# A nanobody against a SnoaL-like polyketide cyclase

The starting design is a nanobody set against a largely helical face of a SnoaL-like polyketide cyclase from Actinomycetota. Structures and outcomes here are all model predictions, with none observed experimentally.

Target sequence: MSVEDNKRLVAHAVTEVINGGNLAAVEELYASEIAAAAREWVAPFRTAFPDVRMETVALVGEGDTVVGHFRCSGTHTGPWMGRPGTGRAFRDVPEVYWFTVRGGRSVDWWGLEDDDDRRRQLRAGGAPA

Starting nanobody: EVQLQESGGGLVQAGGSLRLSCAASGRTRYLQSMGWFRQAPGKEREFVAEILLILGRTYYADSVKGRFTISRDNAKNTVYLQMNSLKPEDTAVYYCAAGDSGAGVYAYWGQGTQVTVSS

Predicted complex (target, then binder):
């Protein structure tokens, strides 16, 4: 698979699974060995923030690796930190994820998110200084 | 795919200490967070403490700050909750929880361990 094919796969997964909530597409976009982990990565997030929008800022590829820089936004309407939805929103929280792509499927990932930024924004009525 | 096993609960007098442990097994490669929740009878489950596994950041509920400490043992995928200066209002079932993101959401839950603080 070309680097550009791998980048398209990652972009498609963001659109269908994360933004679209099409968890059935995990079976097509992820290797069978990690499909459950992929669903368990996404599903609770979408339960807390059903309107999640993950925007792709950049995708960089080399060999089997795709690295994505994303901005994530959503509204707290479901359970988060054990608390019911408040209606507060977060916007443009940066995330970086590394994906390994083989045979047209994601076979592994690793990443970081600016968790402090999201928590700060969601605490708007009690946000840290 | 991830199993969480709590241990360390029990009966303790007010002012005492307990240390809870939670061991994660199975497909732990993608875990980004582990933490503790508690539920007293007739109340909703509430957040207690969380540690983010990659960078080690910790978060606490206001009711336990300064008394409880969450920590981890990277070699074993195990987190600990050291509970000091225990109060009767800390009596609850304590649940370990874990997630594949640091976003404060959790896909995996333990069965719980009872902590009872007598006056």

Numbering runs sequentially along each chain rather than by an antibody scheme. CDR1 reaches the target's Asp108 and Trp109, while CDR2 forms salt bridges with its Asp116 and Arg119. CDR3 lies along the target's Glu40–Phe45 helix and meets the Trp80–Gly82 loop, which framework phenylalanines also touch. Each mutant is compared with the parent, the best design so far.

## A103L

A103L brings a large predicted loss. In CDR3, Ala103 rests against target Phe45 and Arg118, its backbone hydrogen-bonding to target Trp80. The mutant has no reliable pose, so crowding by leucine is only an inference.

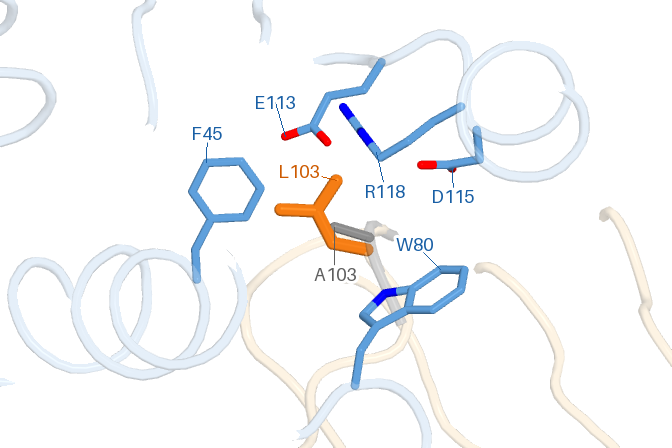
A103L near target Phe45, Trp80 and Arg118, with the old side chain gray, the new one orange and target residues blue. Each close-up shows one of several predicted models, with close polar atoms joined by dashes; the description keeps to bonds found in a majority of the models.

## G104A

G104A underperforms in silico. CDR3's Gly104 makes a backbone-to-backbone hydrogen bond with target Met81. Alanine bonds to and leans on neighboring Trp80 instead, and framework Phe37 loses target Gly82. Even a methyl group seems to change how this loop seats.

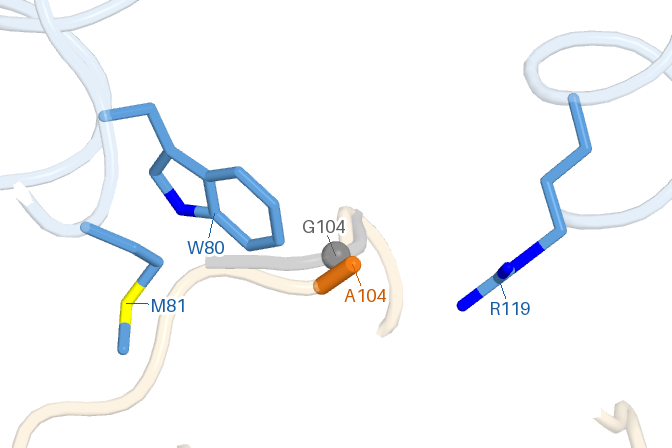
G104A beside target Trp80, Met81 and Arg119.

## L52V and G102S

Together, L52V and G102S are predicted to weaken binding. Val52 in CDR2 nearly loses leucine's contact with target Asp115. Ser102 in CDR3 adds hydrogen bonds to target Glu113 and Arg118, but the framework releases target Met81 and Gly82. Either replacement could be responsible.

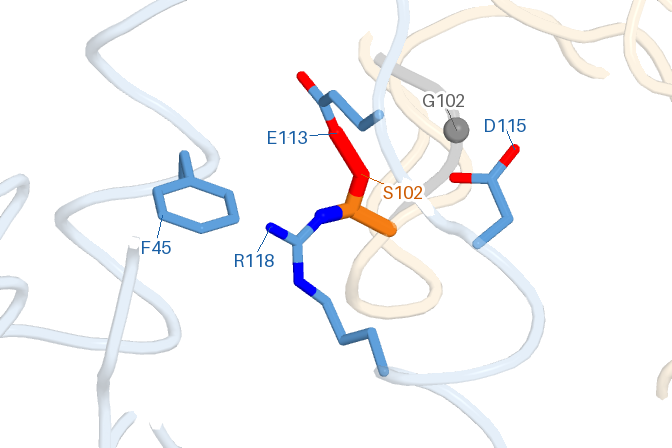
G102S near target Glu113 and Arg118, with the old binder laid onto the new pose.

## G104W

G104W underperforms badly in silico. No trustworthy pose emerges. Tryptophan's bulk plausibly prevents the close backbone approach that glycine makes to target Met81.

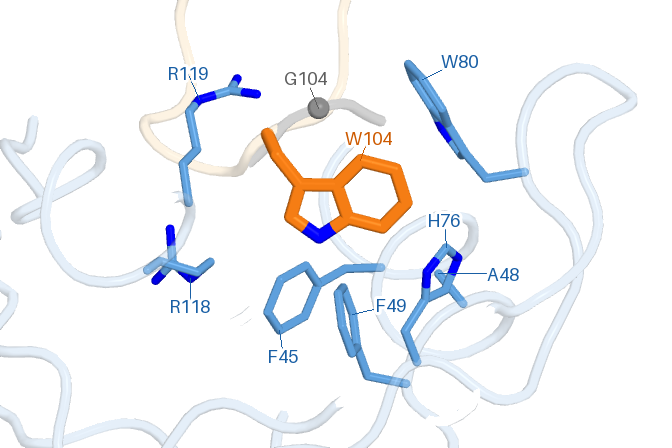
G104W among target Phe45, Phe49, Trp80 and Arg119.

## S101D

The predicted loss from S101D is large. CDR3's Ser101 only grazes target Trp41 and Glu113. Aspartate would put negative charge near that glutamate, although repulsion remains a guess without a dependable pose.

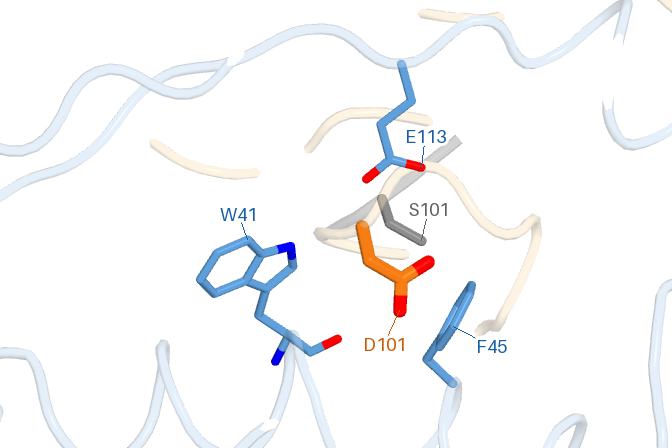
S101D, laid onto the parent's pose, near target Trp41, Phe45 and Glu113.

## Q32V

Q32V is predicted to weaken binding sharply. Gln32 in CDR1 hydrogen-bonds to target Tyr97, which valine's nonpolar side chain cannot do. The mutant's placement is uncertain, but this position may need a polar group.

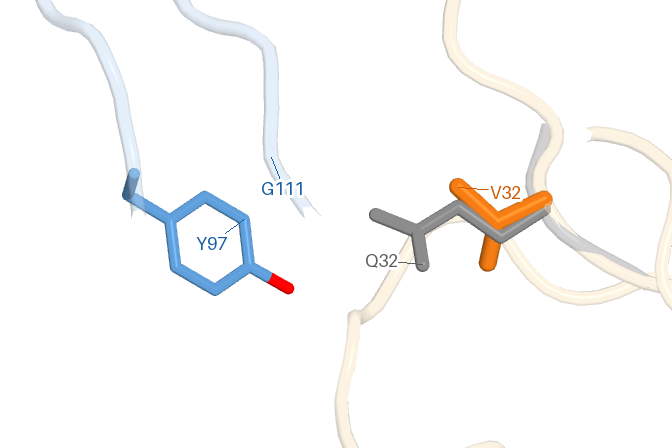
Q32V, laid onto the parent's pose, near target Tyr97 and Gly111.

## A103G

A103G outperforms the parent by a wide margin in silico and takes its place. Glycine gives up alanine's packing on target Phe45 and Arg118, keeps the backbone bond to Trp80 and adds one to Asp115. Given the leucine result, this spot appears to reward close backbone approach over side-chain bulk.

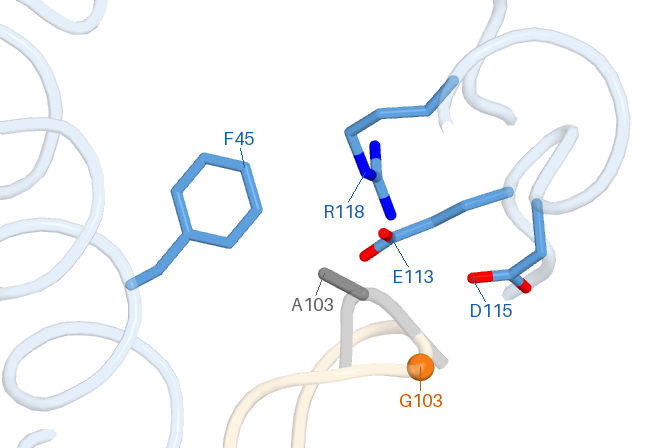
A103G near target Phe45, Asp115 and Arg118.

## Y108N

Y108N leaves the prediction essentially unchanged, so the parent stays. CDR3's Tyr108 lies against target Glu40, which asparagine scarcely reaches. That contact seems to contribute little.

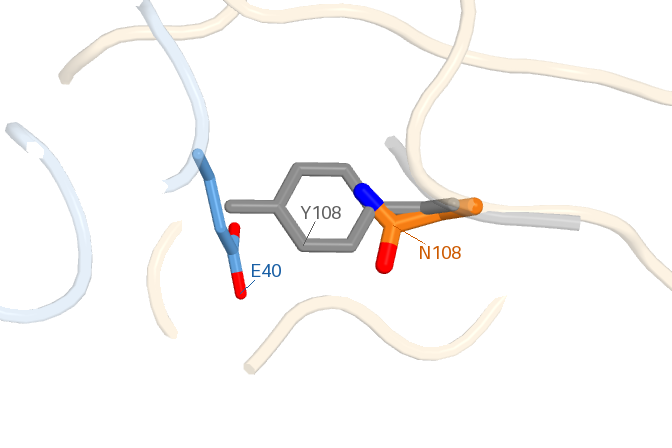
Y108N beside target Glu40.

## R29K and Y30F

With R29K and Y30F, the mutant roughly ties the parent in silico and is not kept. In CDR1, Lys29 preserves the salt bridge to target Asp108. Phe30 loses tyrosine's hydrogen bond to that aspartate but still covers target Ile34, Ala37 and Trp109, suggesting the ring matters more than the hydroxyl.

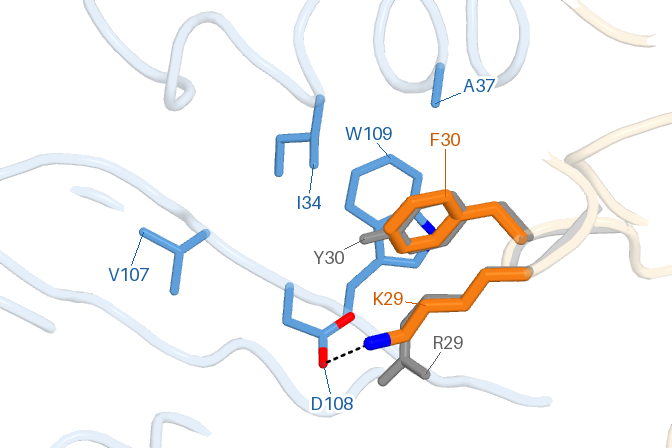
R29K and Y30F near target Ile34, Ala37, Asp108 and Trp109.

## G104Q

G104Q produces a large predicted loss. Glutamine hydrogen-bonds to target Arg118, but its backbone switches from target Met81 to Trp80. The binder's Gly103 loses its own Trp80 bond, and both framework phenylalanines leave the loop. The new contacts apparently cannot repay that disruption.

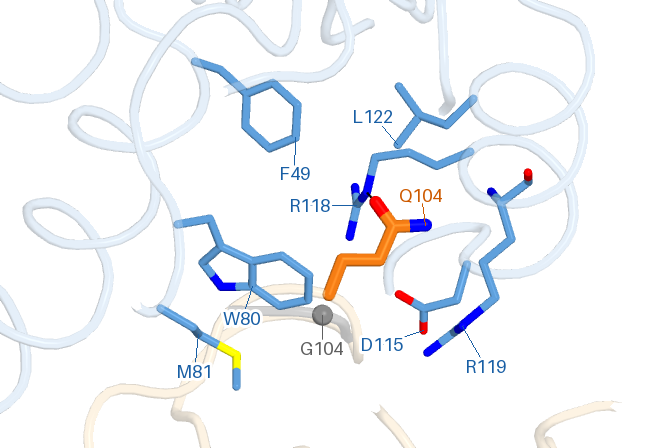
G104Q near target Trp80, Met81, Arg118 and Arg119.

## Y30N and L52K

The pair Y30N and L52K underperforms in silico. Asn30 retains a hydrogen bond to target Asp108 but gives up the ring's packing. Lys52 forms a salt bridge with target Asp115, yet sits near the target's similarly charged Arg119. The pose also shifts, making blame hard to assign.

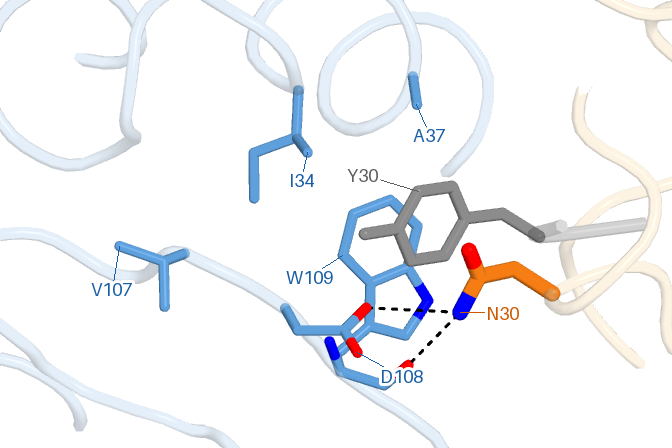
Y30N near target Ile34, Ala37, Asp108 and Trp109.

## Y30N and V105T

Combining Y30N with V105T is predicted to weaken binding greatly. Asn30 hydrogen-bonds to target Asp108 and the Trp109 backbone, but misses Ile34 and Ala37. In CDR3, Thr105 keeps valine's contacts with target Pro44 and Phe45 while bringing a hydroxyl to that nonpolar patch. Both replacements may cost hydrophobic burial.

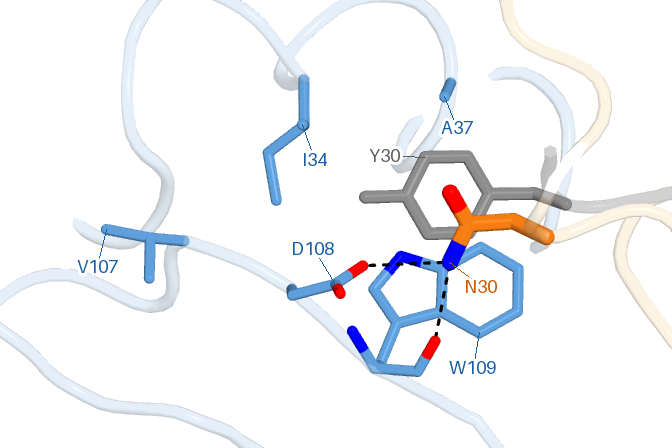
Y30N with target Ile34, Ala37, Asp108 and Trp109.

## Q32H and R57K

Q32H with R57K gives a predicted gain, and this mutant becomes the parent. His32 stays polar, trading glutamine's bond to target Tyr97 for one to Asp115. In CDR2, Lys57 hardly contacts target Asp116, arginine's former salt-bridge partner. The histidine bond is a plausible benefit, but neither replacement is tested alone.

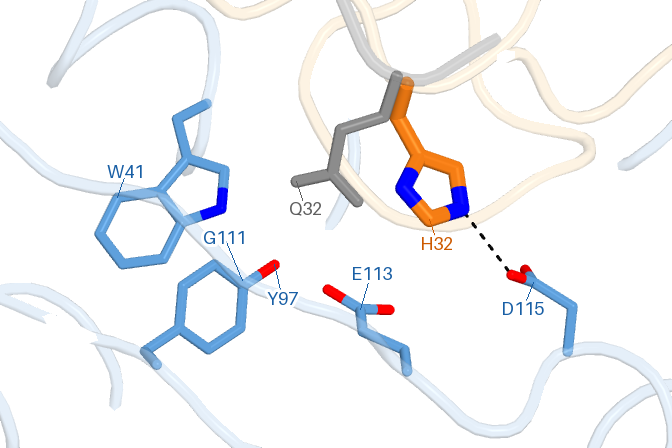
Q32H near target Tyr97, Glu113 and Asp115.

## D100V

D100V is predicted to strengthen binding and is carried forward. CDR3's Asp100 touches target Trp41 but sits close to the negative charge of target Glu40. Valine packs against both, probably relieving repulsion while offering the tryptophan a nonpolar partner.

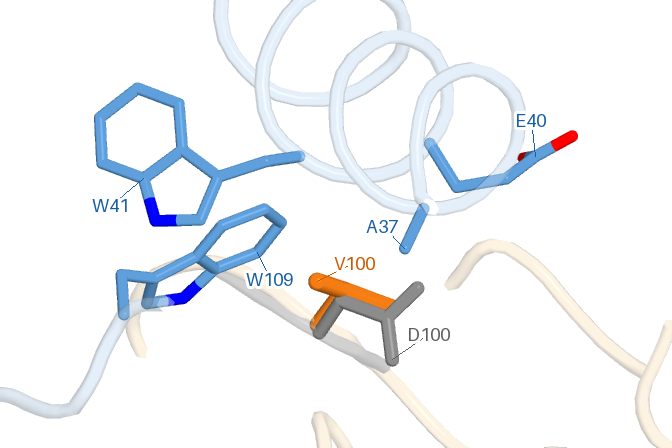
D100V beside target Glu40 and Trp41.

## L55V

L55V makes no appreciable predicted difference and is set aside. CDR2's Leu55 rests on target Leu112, which the shorter valine only brushes. The contact appears dispensable.

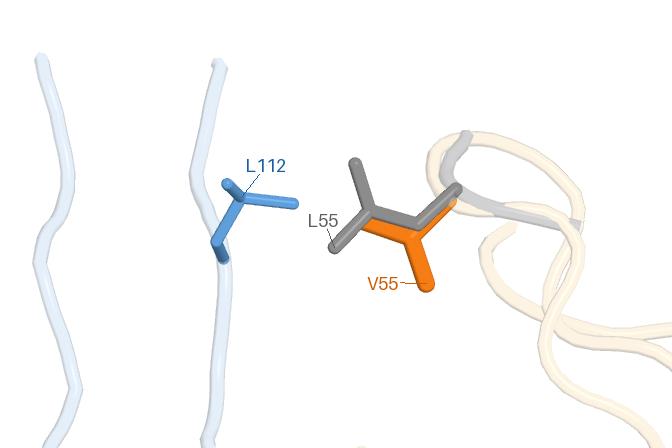
L55V beside target Leu112.

## Y30R

Y30R falls far short of the parent in silico. Arginine gains a salt bridge with target Asp108 and still touches Ile34 and Trp109, but loses Ala37. As with asparagine, polar bonding seems a poor substitute for an aromatic ring.

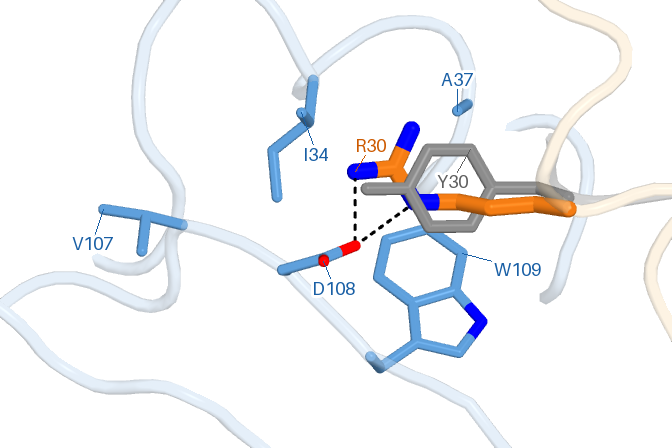
Y30R near target Ile34, Ala37, Asp108 and Trp109.

## S101N and G104D

A large predicted loss follows S101N and G104D. Asn101 preserves the contacts serine now makes with target Trp41 and Phe45. Asp104 forms a salt bridge with target Arg119, but the Met81 backbone bond and framework packing disappear. The resemblance to G104Q points toward position 104, without clearing Asn101.

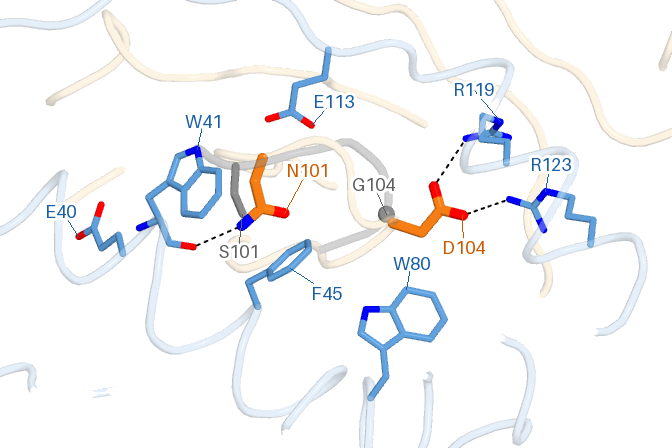
S101N and G104D near target Trp41, Phe45, Trp80 and Arg119.

## G104W in the current parent

Here G104W is predicted to weaken binding severely. This time there is a pose to read: tryptophan lies against target Trp80 and Pro128, while the Met81 backbone bond and both phenylalanines' loop contacts are lost. Once more, a side chain here seems to unseat the loop.

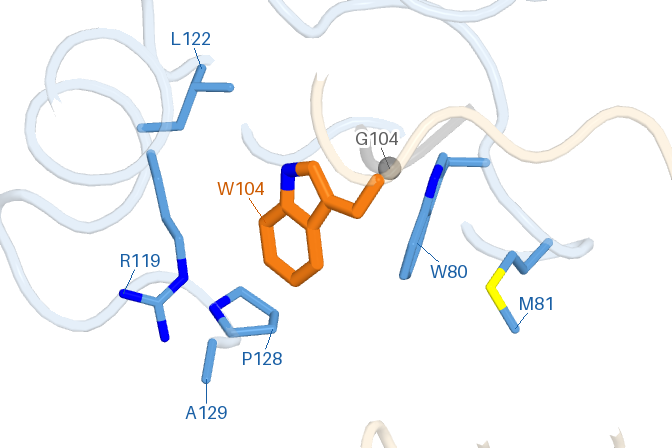
G104W near target Trp80, Met81 and Pro128.

## The final design

The best design carries Q32H, R57K, D100V and A103G. It far outperforms the start in silico, with a confidently predicted interface in which Lys57 does form a salt bridge to target Asp116.

Final nanobody: EVQLQESGGGLVQAGGSLRLSCAASGRTRYLHSMGWFRQAPGKEREFVAEILLILGKTYYADSVKGRFTISRDNAKNTVYLQMNSLKPEDTAVYYCAAGVSGGGVYAYWGQGTQVTVSS

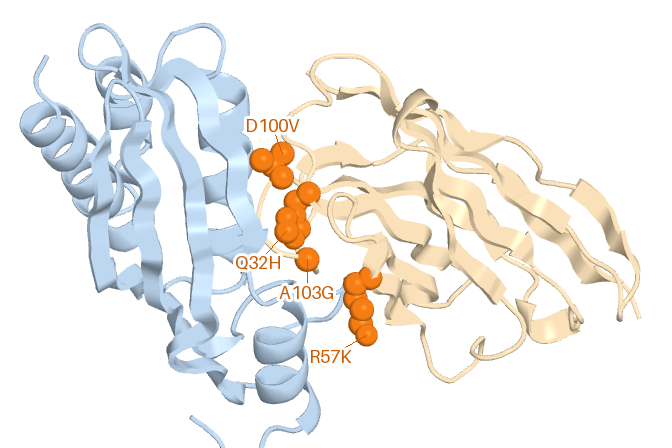
The final complex, with the target pale blue, the binder pale orange and side chains that differ from the start as orange spheres.

## What this target wants

The predictions favor glycine at binder positions 103 and 104, where the backbone bonds to target Trp80, Asp115 and Met81, with framework Phe37 and Phe47 packed alongside. They favor an aromatic ring at 30 over target Ala37 and Trp109, a polar residue at 32, and nonpolar valine at 100 against target Glu40 and Trp41. Salt bridges from binder positions 29, 50 and 57 complete the modelled interface, while 55 and 108 tolerate smaller residues.

The computed results argue against side chains at 104, bulk at 103, acids at 100 or 101, and losing the ring at 30. Leu52, Gly102 and Val105 are best retained, though that evidence comes only from paired replacements. A new salt bridge or hydrogen bond seldom appears worth disturbing the close fit of CDR3.